Scientist: The target is the alkaline shock family protein YloU from Pseudonocardiaceae: MTSDLDADLIAAAVRAVPEVSGLDSGRFGDIATYLPGRRVVGVRIRPEEIAIGVISRYPASVAEVASAVRAAIGRGDRPVRVAVMDMVLPATAPAALGRLAVKEEHS

The starting nanobody, numbered sequentially along its chain, is: QVQLQESGGGLVQPGGSLRLSCAASGFTLDDYIMSWVRQAPGEGREWVSFISASVGYTYYADSVKGRFTIARDNVKNTLYLLMDSLKSDDTAVYYCAKHDLGIGANGFSYWGQGTQVTVSS

Structure prediction before any mutation:
């Protein structure tokens, strides 16, 4: 096993967090790990830090998302920076695939 | 010292069940991402399942979804893989792995010695 699996493993662990809608490579596309023939979006491993780019899921706050992500990936020897780039709101359309008949709340 | 000891493998008929155990010492199990990886003869290693640190969100390879369950017992500091509806394709050596993300120059996975699972009629 090589360090390349660390990026894939981190991405999978982050994607499993309910407060996370998806991974995101950041405003400049720089939060990523480049591997032969592919890249891992949303995970950048550097000697001084691990950066994680995510899209949050309503109604989680930035702080709640960051805390949940850090908890999910576990202990390490460097700081983890969580960048929340966007937020996905609840589906409002009846025809949304995979989720049906969610009542819309406006207040 | 970090130590991982897998057990619970054996010979089982198709459709059967097994529970694998991974006794961990030298670290607190829920501080790390933990995984099960398997290797069939002449094949590369395949990720089977993992459990995230802390809350313990789980992930399963498509080949085992609905049949295998990863679990951990923080009191016994032991990781489990509950395997149901076993198939011949599940025959492999199963390894427990601890993932040290970003620890020093040697950040990497620790592995146990493995336990053999053989599914045959």
């Amino acid at each position: 096993m090589t360090s390349d699996l660390d990026a894939d493993l981190i991405a999978a662990a982050v994607r499993a967090v309910p407060e996370v809608s998806g991974l995101d490579s950041g405003r400049f596309g720089d939060i990523a790990t480049y591997l032969p023939g592919r890249r891992v979006v949303g995970v950048r491993i550097r000697p001084e830090e691990i950066a994680i780019g995510v899209i949050s899921r309503y109604p989680a706050s930035v702080a709640e998302v960051a805390s949940a992500v850090r908890a999910a990936i576990g202990r390490g020897d460097r700081p983890v920076r969580v960048a929340v780039m966007d937020m996905v709101l609840p589906a409002t359309a009846p025809a949304a695939l995979g989720r049906l008949a969610v009542k819309e709340e406006h207040s | 010292q970090v130590q991982l000891q897998e057990s619970g493998g054996g010979l089982v008929q198709p459709g059967g069940s097994l529970r694998l155990s991974c006794a961990a010492s030298g670290f607190t199990l829920d501080d790390y991402i933990m995984s099960w990886v398997r290797q069939a003869p002449g094949e590369g290693r395949e990720w089977v399942s993992f459990i995230s640190a802390s809350v313990g969100y789980t992930y399963y390879a498509d080949s085992v979804k609905g049949r295998f369950t990863i679990a951990r017992d923080n009191v016994k500091n032991t990781l489990y893989l509950l395997m149901d509806s076993l198939k011949s394709d599940d025959t492999a050596v199963y390894y427990c792995a601890k993932h040290d993300l970003g620890i020093g120059a040697n950040g990497f996975s620790y592995w146990g010695q493995g336990t053999q699972v053989t599914v045959s009629s």

Colleague: Every structure and binding effect we discuss is a computed prediction, not a measurement.

Scientist: The first candidate is F50I+S54L, in CDR2. The binder's Phe50 rests against target Leu9, Ala12 and Ala13, while its Ser54 touches target Ala71 and hydrogen-bonds to that residue's backbone. How would you characterise the outcome?

Colleague: Predicted binding is greatly impaired, so the starting design remains our template, the best so far. No reliable pose emerges. Losing the broad ring or the hydroxyl could be responsible, but the pair doesn't separate them.

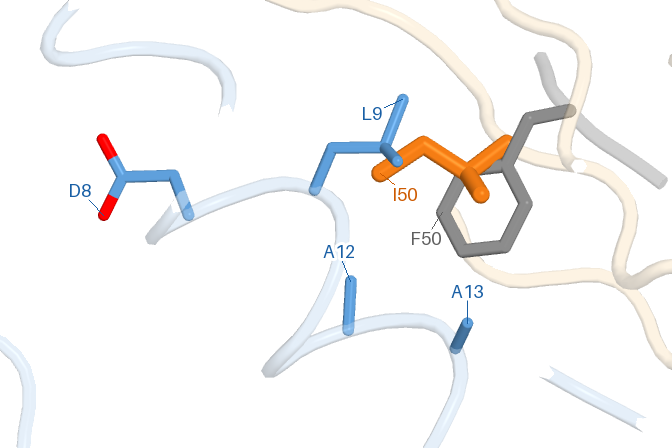
F50I beside target Leu9, Ala12 and Ala13, with the old side chain gray, the new one orange and target residues blue. Only one of the repeated predictions is pictured each time, with dashes for its possible hydrogen bonds; the text counts only contacts that most of the models share.

Scientist: Will F50P alone, replacing that same ring against the target helix, let the binder engage more strongly?

Colleague: No, it is expected to engage far less strongly, and its placement is uncertain. Proline removes the aromatic surface and may also distort the binder's strand.

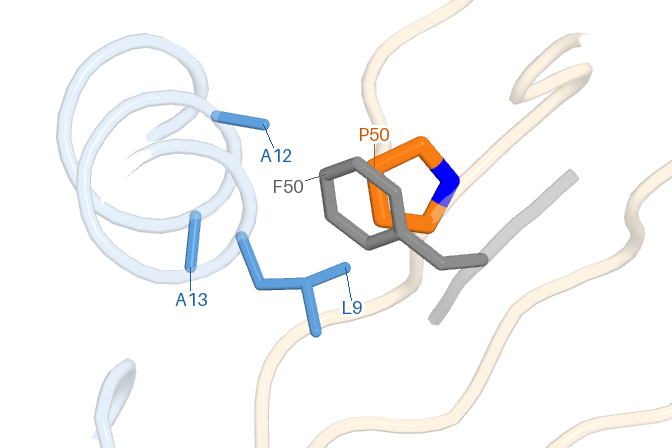
F50P with target Leu9, Ala12 and Ala13.

Scientist: In CDR1, Asp31 lies against target Arg75, forming a salt bridge and a backbone-to-backbone hydrogen bond. In CDR3, Gly102's backbone bonds to target Arg78. Is D31E+G102Q tighter or looser than the template?

Colleague: Looser, by prediction, with no dependable pose. Glutamate keeps the charge but lengthens its reach, and glutamine restricts a flexible backbone; either might disturb those bonds.

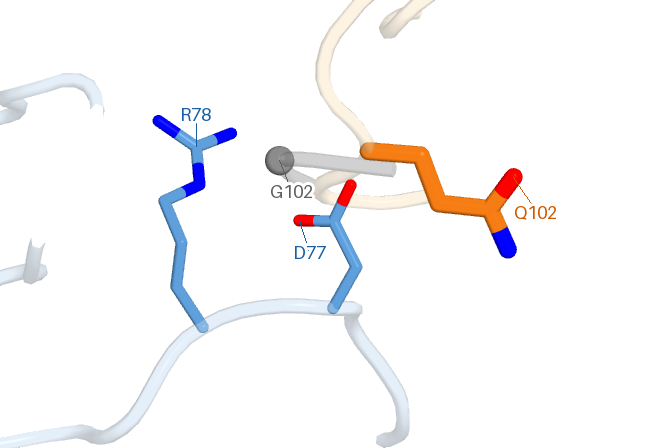
G102Q with target Asp77 and Arg78.

Scientist: The binder's Tyr32 also leans on target Arg75. How would binding shift with Y32A?

Colleague: It is predicted to weaken sharply. The complex can't be placed with confidence, but an aromatic ring offers arginine a broad face that alanine's methyl group probably cannot replace.

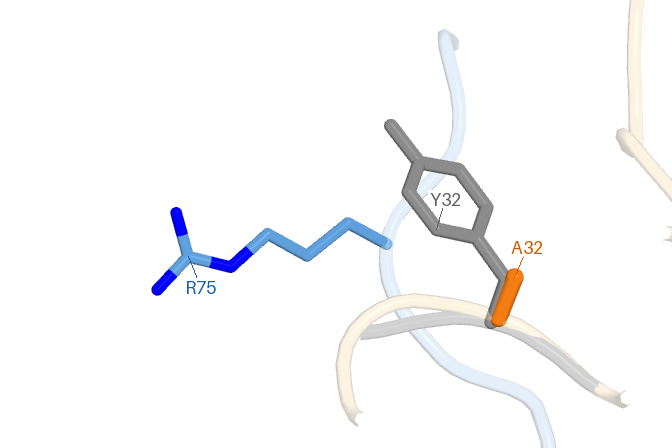
Y32A with target Arg75.

Scientist: Binder Ala53 shares a backbone hydrogen bond with target Ala72, and binder Gly104 just grazes target Arg78. Would you expect A53Y+G104M to help?

Colleague: No, I'd expect it to hinder engagement severely. No trustworthy pose shows why. Both mutations add bulk, which might prevent the close approach that backbone bonding needs.

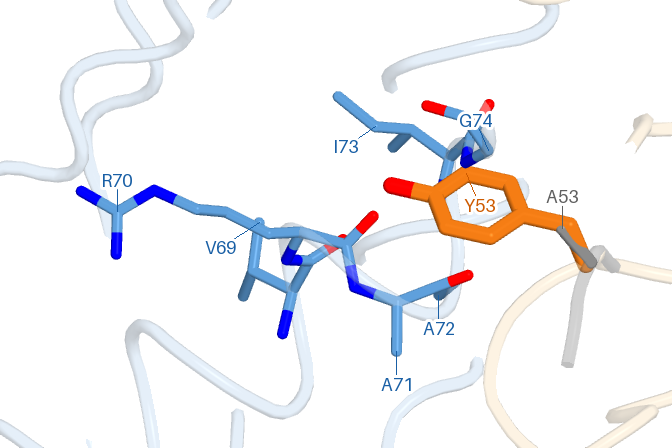
A53Y laid onto the template's pose, near target Ala71, Ala72 and Ile73.

Scientist: H99V+G102Y changes CDR3's His99, which touches target Leu9, and the glycine bonded to target Arg78. Describe its binding compared with the template.

Colleague: It is modelled as binding more weakly, without a settled pose. Valine may be too short to reach the helix, or tyrosine too large for the loop.

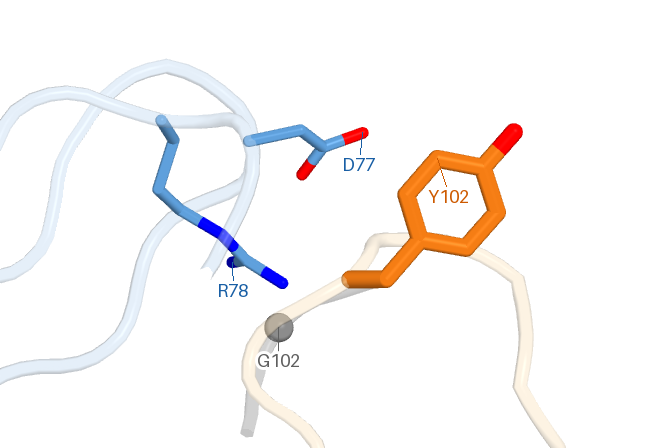
G102Y with target Asp77 and Arg78.

Scientist: S54R+I103V replaces the serine bonded to target Ala71 and shortens binder Ile103, which sits against target Asp77. What is the outcome?

Colleague: Heavily impaired binding is predicted, and the new contacts are uncertain. As with S54L, a small hydroxyl gives way to something bulky, a plausible cause, though neither mutation appears alone.

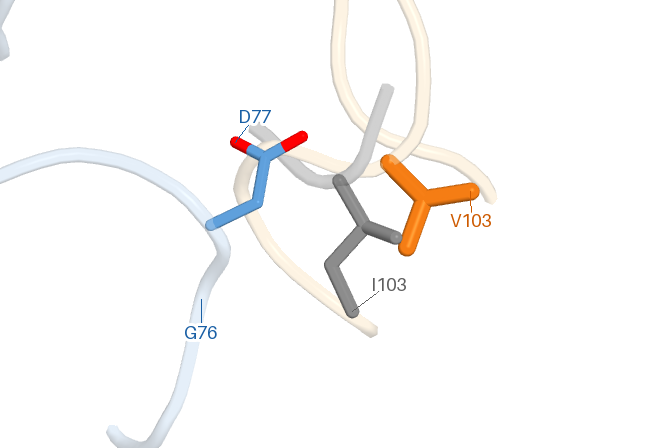
I103V with target Gly76 and Asp77.

Scientist: Take binder Gly102 and Ile103 together, the first bonded to target Arg78, the second touching target Asp77. Will G102D+I103T make engagement stronger?

Colleague: Yes, stronger in the prediction, and this becomes the template. Binder Thr103 hydrogen-bonds to target Asp77 through both backbone and side chain. Binder Asp102 bonds to Asp77's backbone and keeps the link to Arg78, which also gains a bond from binder Leu101's backbone. This polar network seems to outweigh having two negative aspartates close together, although neither mutation can claim the gain alone.

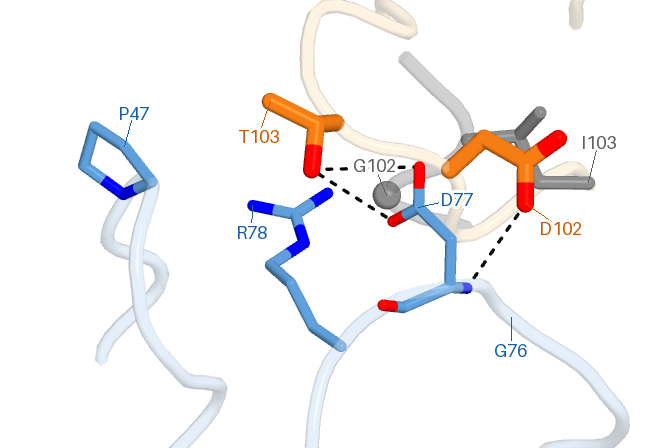
G102D+I103T with target Pro47, Gly76, Asp77 and Arg78.

Scientist: T103W+F108I replaces that doubly bonded threonine and CDR3's Phe108, which contacts target Leu5 and Leu9. Tighter or looser than the new template?

Colleague: Much looser, as computed, with no convincing pose. Tryptophan probably cannot reproduce threonine's compact bonding to target Asp77, and isoleucine may fit the leucines less well.

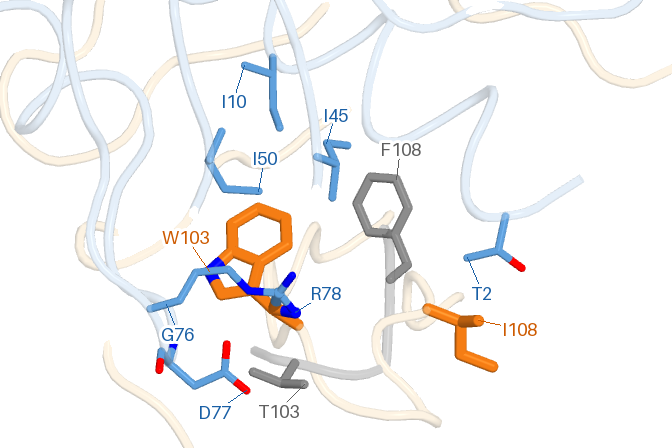
T103W+F108I with target residues including Thr2, Ile10, Asp77 and Arg78.

Scientist: Binder Ser109, in CDR3, has no consistent target contact. What would S109I do to binding?

Colleague: It would likely weaken it greatly, according to the prediction. Isoleucine does reach target Leu5, so the contacts don't explain the loss. An added hydrophobic contact is no guarantee of improvement.

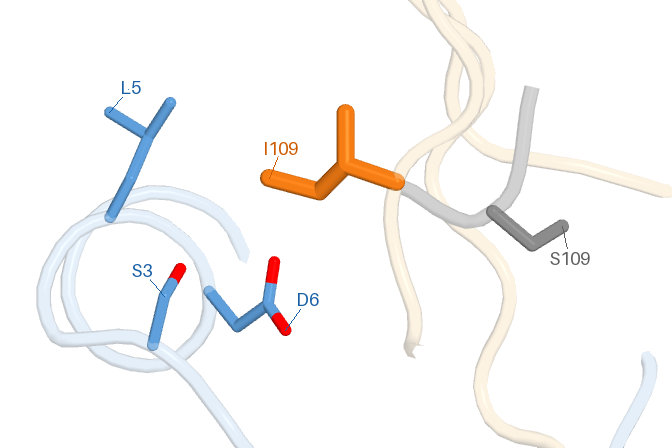
S109I with target Ser3, Leu5 and Asp6.

Scientist: D31Y+F50I changes the aspartate paired with target Arg75 and the ring covering target Leu9, Ala12 and Ala13. Should that help?

Colleague: No, it is expected to hinder binding badly. Binder Tyr31 still touches Arg75 and keeps the backbone bond, but the salt bridge is gone, and binder Ile50 reaches only Leu9. The binder also loses Tyr32's contact with Arg75 and Ser54's bond to target Ala71, suggesting that the damage spreads to neighbours.

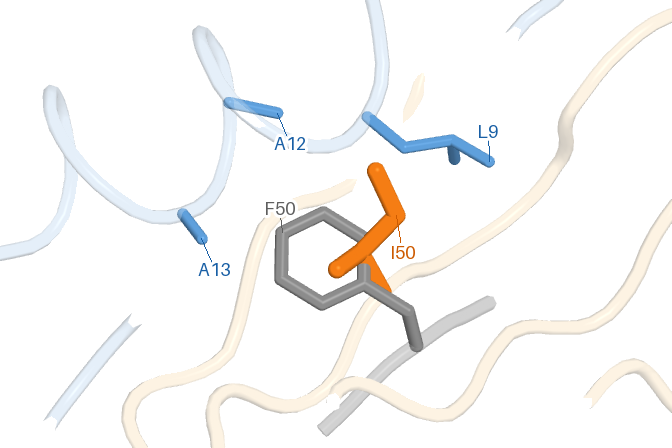
F50I with target Leu9, Ala12 and Ala13.

Scientist: F108G removes the ring lying against target Leu5 and Leu9. How does this candidate compare with the template?

Colleague: Its predicted binding is weaker. Glycine merely brushes target Asp6, so the likely cost is giving up the leucine contacts with almost nothing in return.

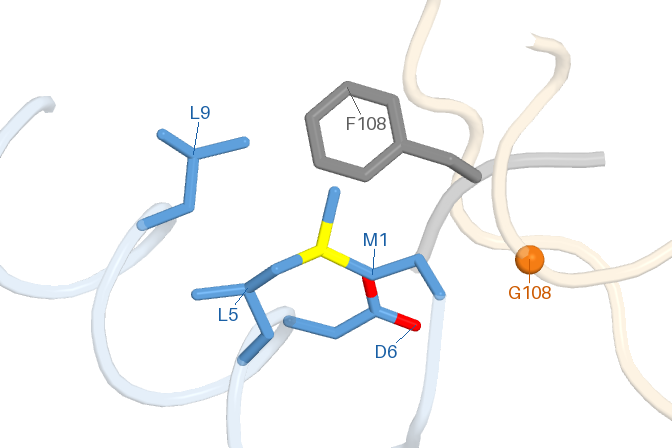
F108G with target Met1, Leu5, Asp6 and Leu9.

Scientist: CDR2's Ser52 touches target Ala72, and CDR3's His99 now meets target Asp6 and Leu9. Characterise the outcome of S52T+H99L.

Colleague: Predicted binding improves, and both mutations join the template. The old contacts remain, while binder Thr52 adds target Ala13, binder Leu99 adds target Ile10, and binder Thr103 picks up target Arg78. A little more nonpolar surface probably fills the space against this hydrophobic helix face, though each mutation's share is unknown.

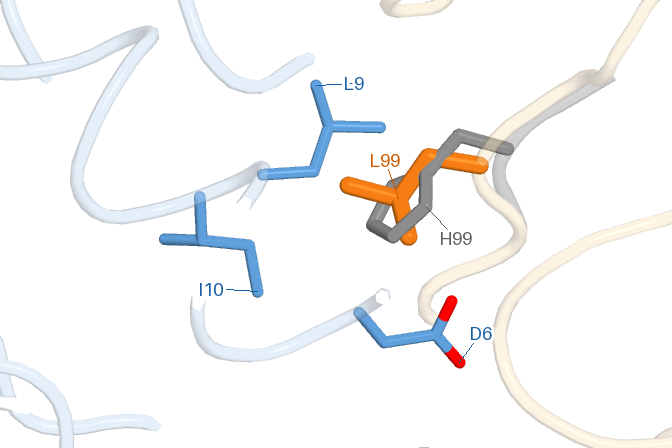
H99L with target Asp6, Leu9 and Ile10.

Scientist: D31F+T52L replaces the salt bridge partner of target Arg75 and enlarges the threonine between target Ala13 and Ala72. Will it engage more strongly?

Colleague: No, far less strongly in the model. Both new residues keep those neighbours, but the salt bridge disappears. So do binder Ser54's bond to target Ala71 and the contacts of binder Ile33 and Leu101 with target Ala13 and Ile10, respectively. Leucine may wedge the surfaces apart, and the missing charge may contribute.

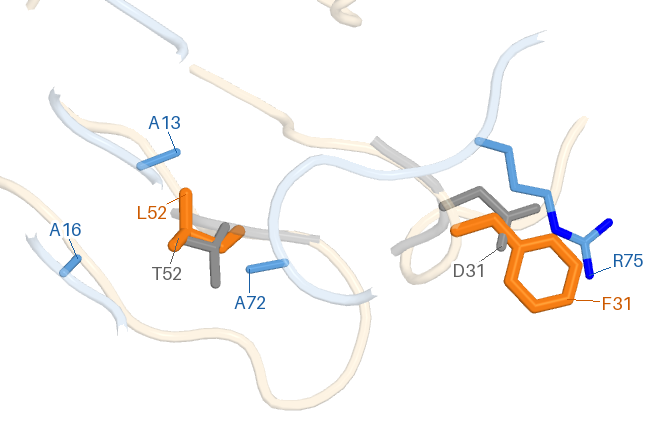
D31F+T52L with target Ala13, Ala16, Ala72 and Arg75.

Scientist: In the current template, binder Phe108 only skims target Asp6. Is F108K a tighter or a looser binder?

Colleague: Tighter, by prediction, so it becomes the template. Lys108 lies against target Thr2 and bonds through its backbone to Asp6. Framework Trp111 gains contact with target Met1, while binder Thr103 loses its contact with target Arg78. Unlike glycine, lysine offers a long side chain, which may suit the target's polar N-terminal stretch. Its charge might help too, but no salt bridge appears.

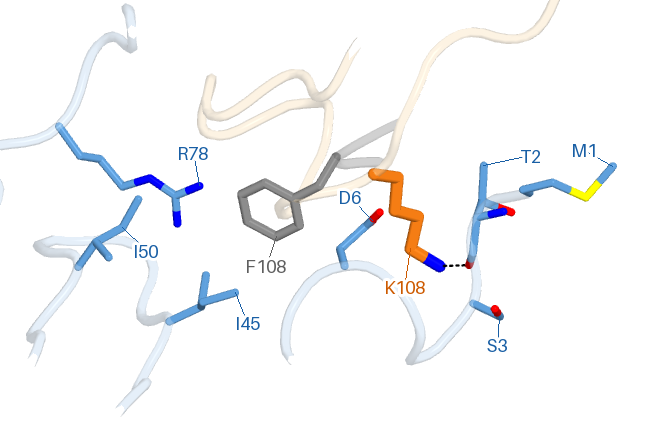
F108K with target residues including Met1, Thr2, Ser3 and Asp6.

Scientist: Binder Leu101 nestles among target Ile10, Ile50 and Ile73 and bonds through its backbone to target Arg78. Binder Asp102 bonds to target Asp77's backbone despite their like charges. How would L101V+D102K shift binding?

Colleague: It is predicted to weaken. Both new backbones bond to Arg78, but valine trades Ile10 and Ile73 for target Asp6 and Ile45. The bonds to Asp77 from binder positions 102 and 103 vanish, and Thr103 now touches target Pro47. Reversing the charge yields no salt bridge; poorer hydrophobic fit or the broken network could explain the decline.

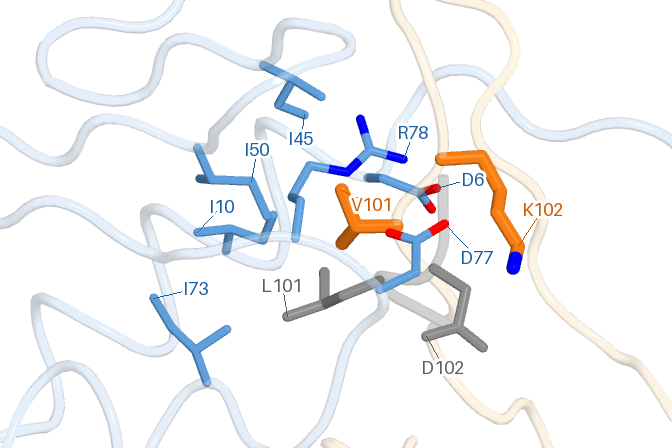
L101V+D102K with target residues including Ile10, Ile50, Ile73 and Asp77.

Scientist: In CDR2, Ser54 bonds to target Ala71, and Tyr57 spans target Ala16, Val17 and Pro18. Would you expect S54W+Y57V to help?

Colleague: No, I'd expect it to hinder engagement greatly. Tryptophan touches Ala71 without the hydrogen bond, valine reaches only Ala16, and binder Trp111 leaves target Met1. Both the lost bond and the reduced coverage may matter.

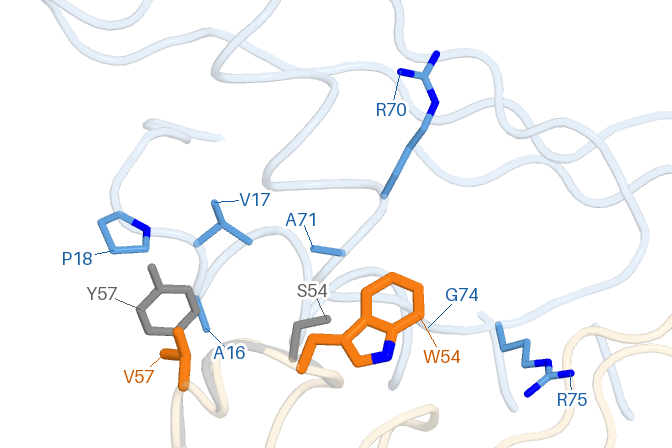
S54W+Y57V with target residues including Ala16, Val17, Pro18 and Ala71.

Scientist: Which design comes out best overall?

Colleague: The one carrying S52T+H99L+G102D+I103T+F108K. Its interface is confidently modelled, and it is predicted to bind far better than the start: QVQLQESGGGLVQPGGSLRLSCAASGFTLDDYIMSWVRQAPGEGREWVSFITASVGYTYYADSVKGRFTIARDNVKNTLYLLMDSLKSDDTAVYYCAKLDLDTGANGKSYWGQGTQVTVSS

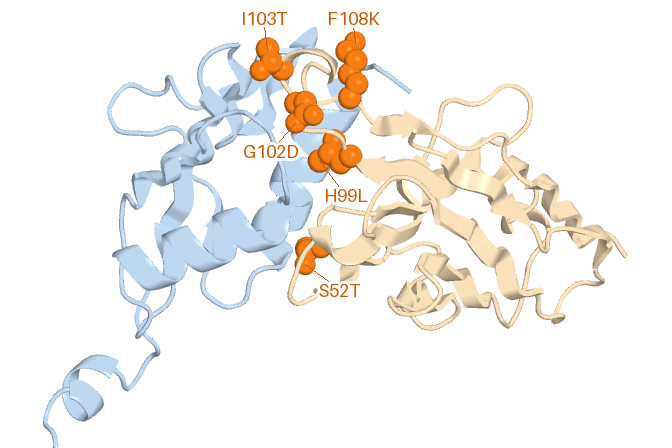
The whole final complex, with the target pale blue, the binder pale orange and side chains that differ from the start as orange spheres.

Scientist: So what does this target want from a binder?

Colleague: The predictions favor closely fitted nonpolar side chains over its helices, with hydrogen bonds around them. On the binder, that means aromatic Phe50 and Tyr57, aliphatic Leu99 and Leu101, and a compact threonine at 52. Its Ile33 and Trp47 also contact this surface, though no candidate varies them.

Around that core, they favor an acidic residue at binder position 31 and a ring at 32 for target Arg75, and small residues at 53 and 54 for backbone bonds to target Ala72 and Ala71. Short polar side chains at binder positions 102 and 103 suit target Asp77, while lysine at 108 suits the target's N-terminus.

They argue against bulk at binder positions 52 to 54, stripping the rings from 32, 50 or 57, glycine at 108 and isoleucine at 109. Much of this rests on paired mutations, so it is firmest at 32, 50, 108 and 109. Before reversing an awkward-looking charge or adding a hydrophobic contact, check which hydrogen bonds the existing residue supports.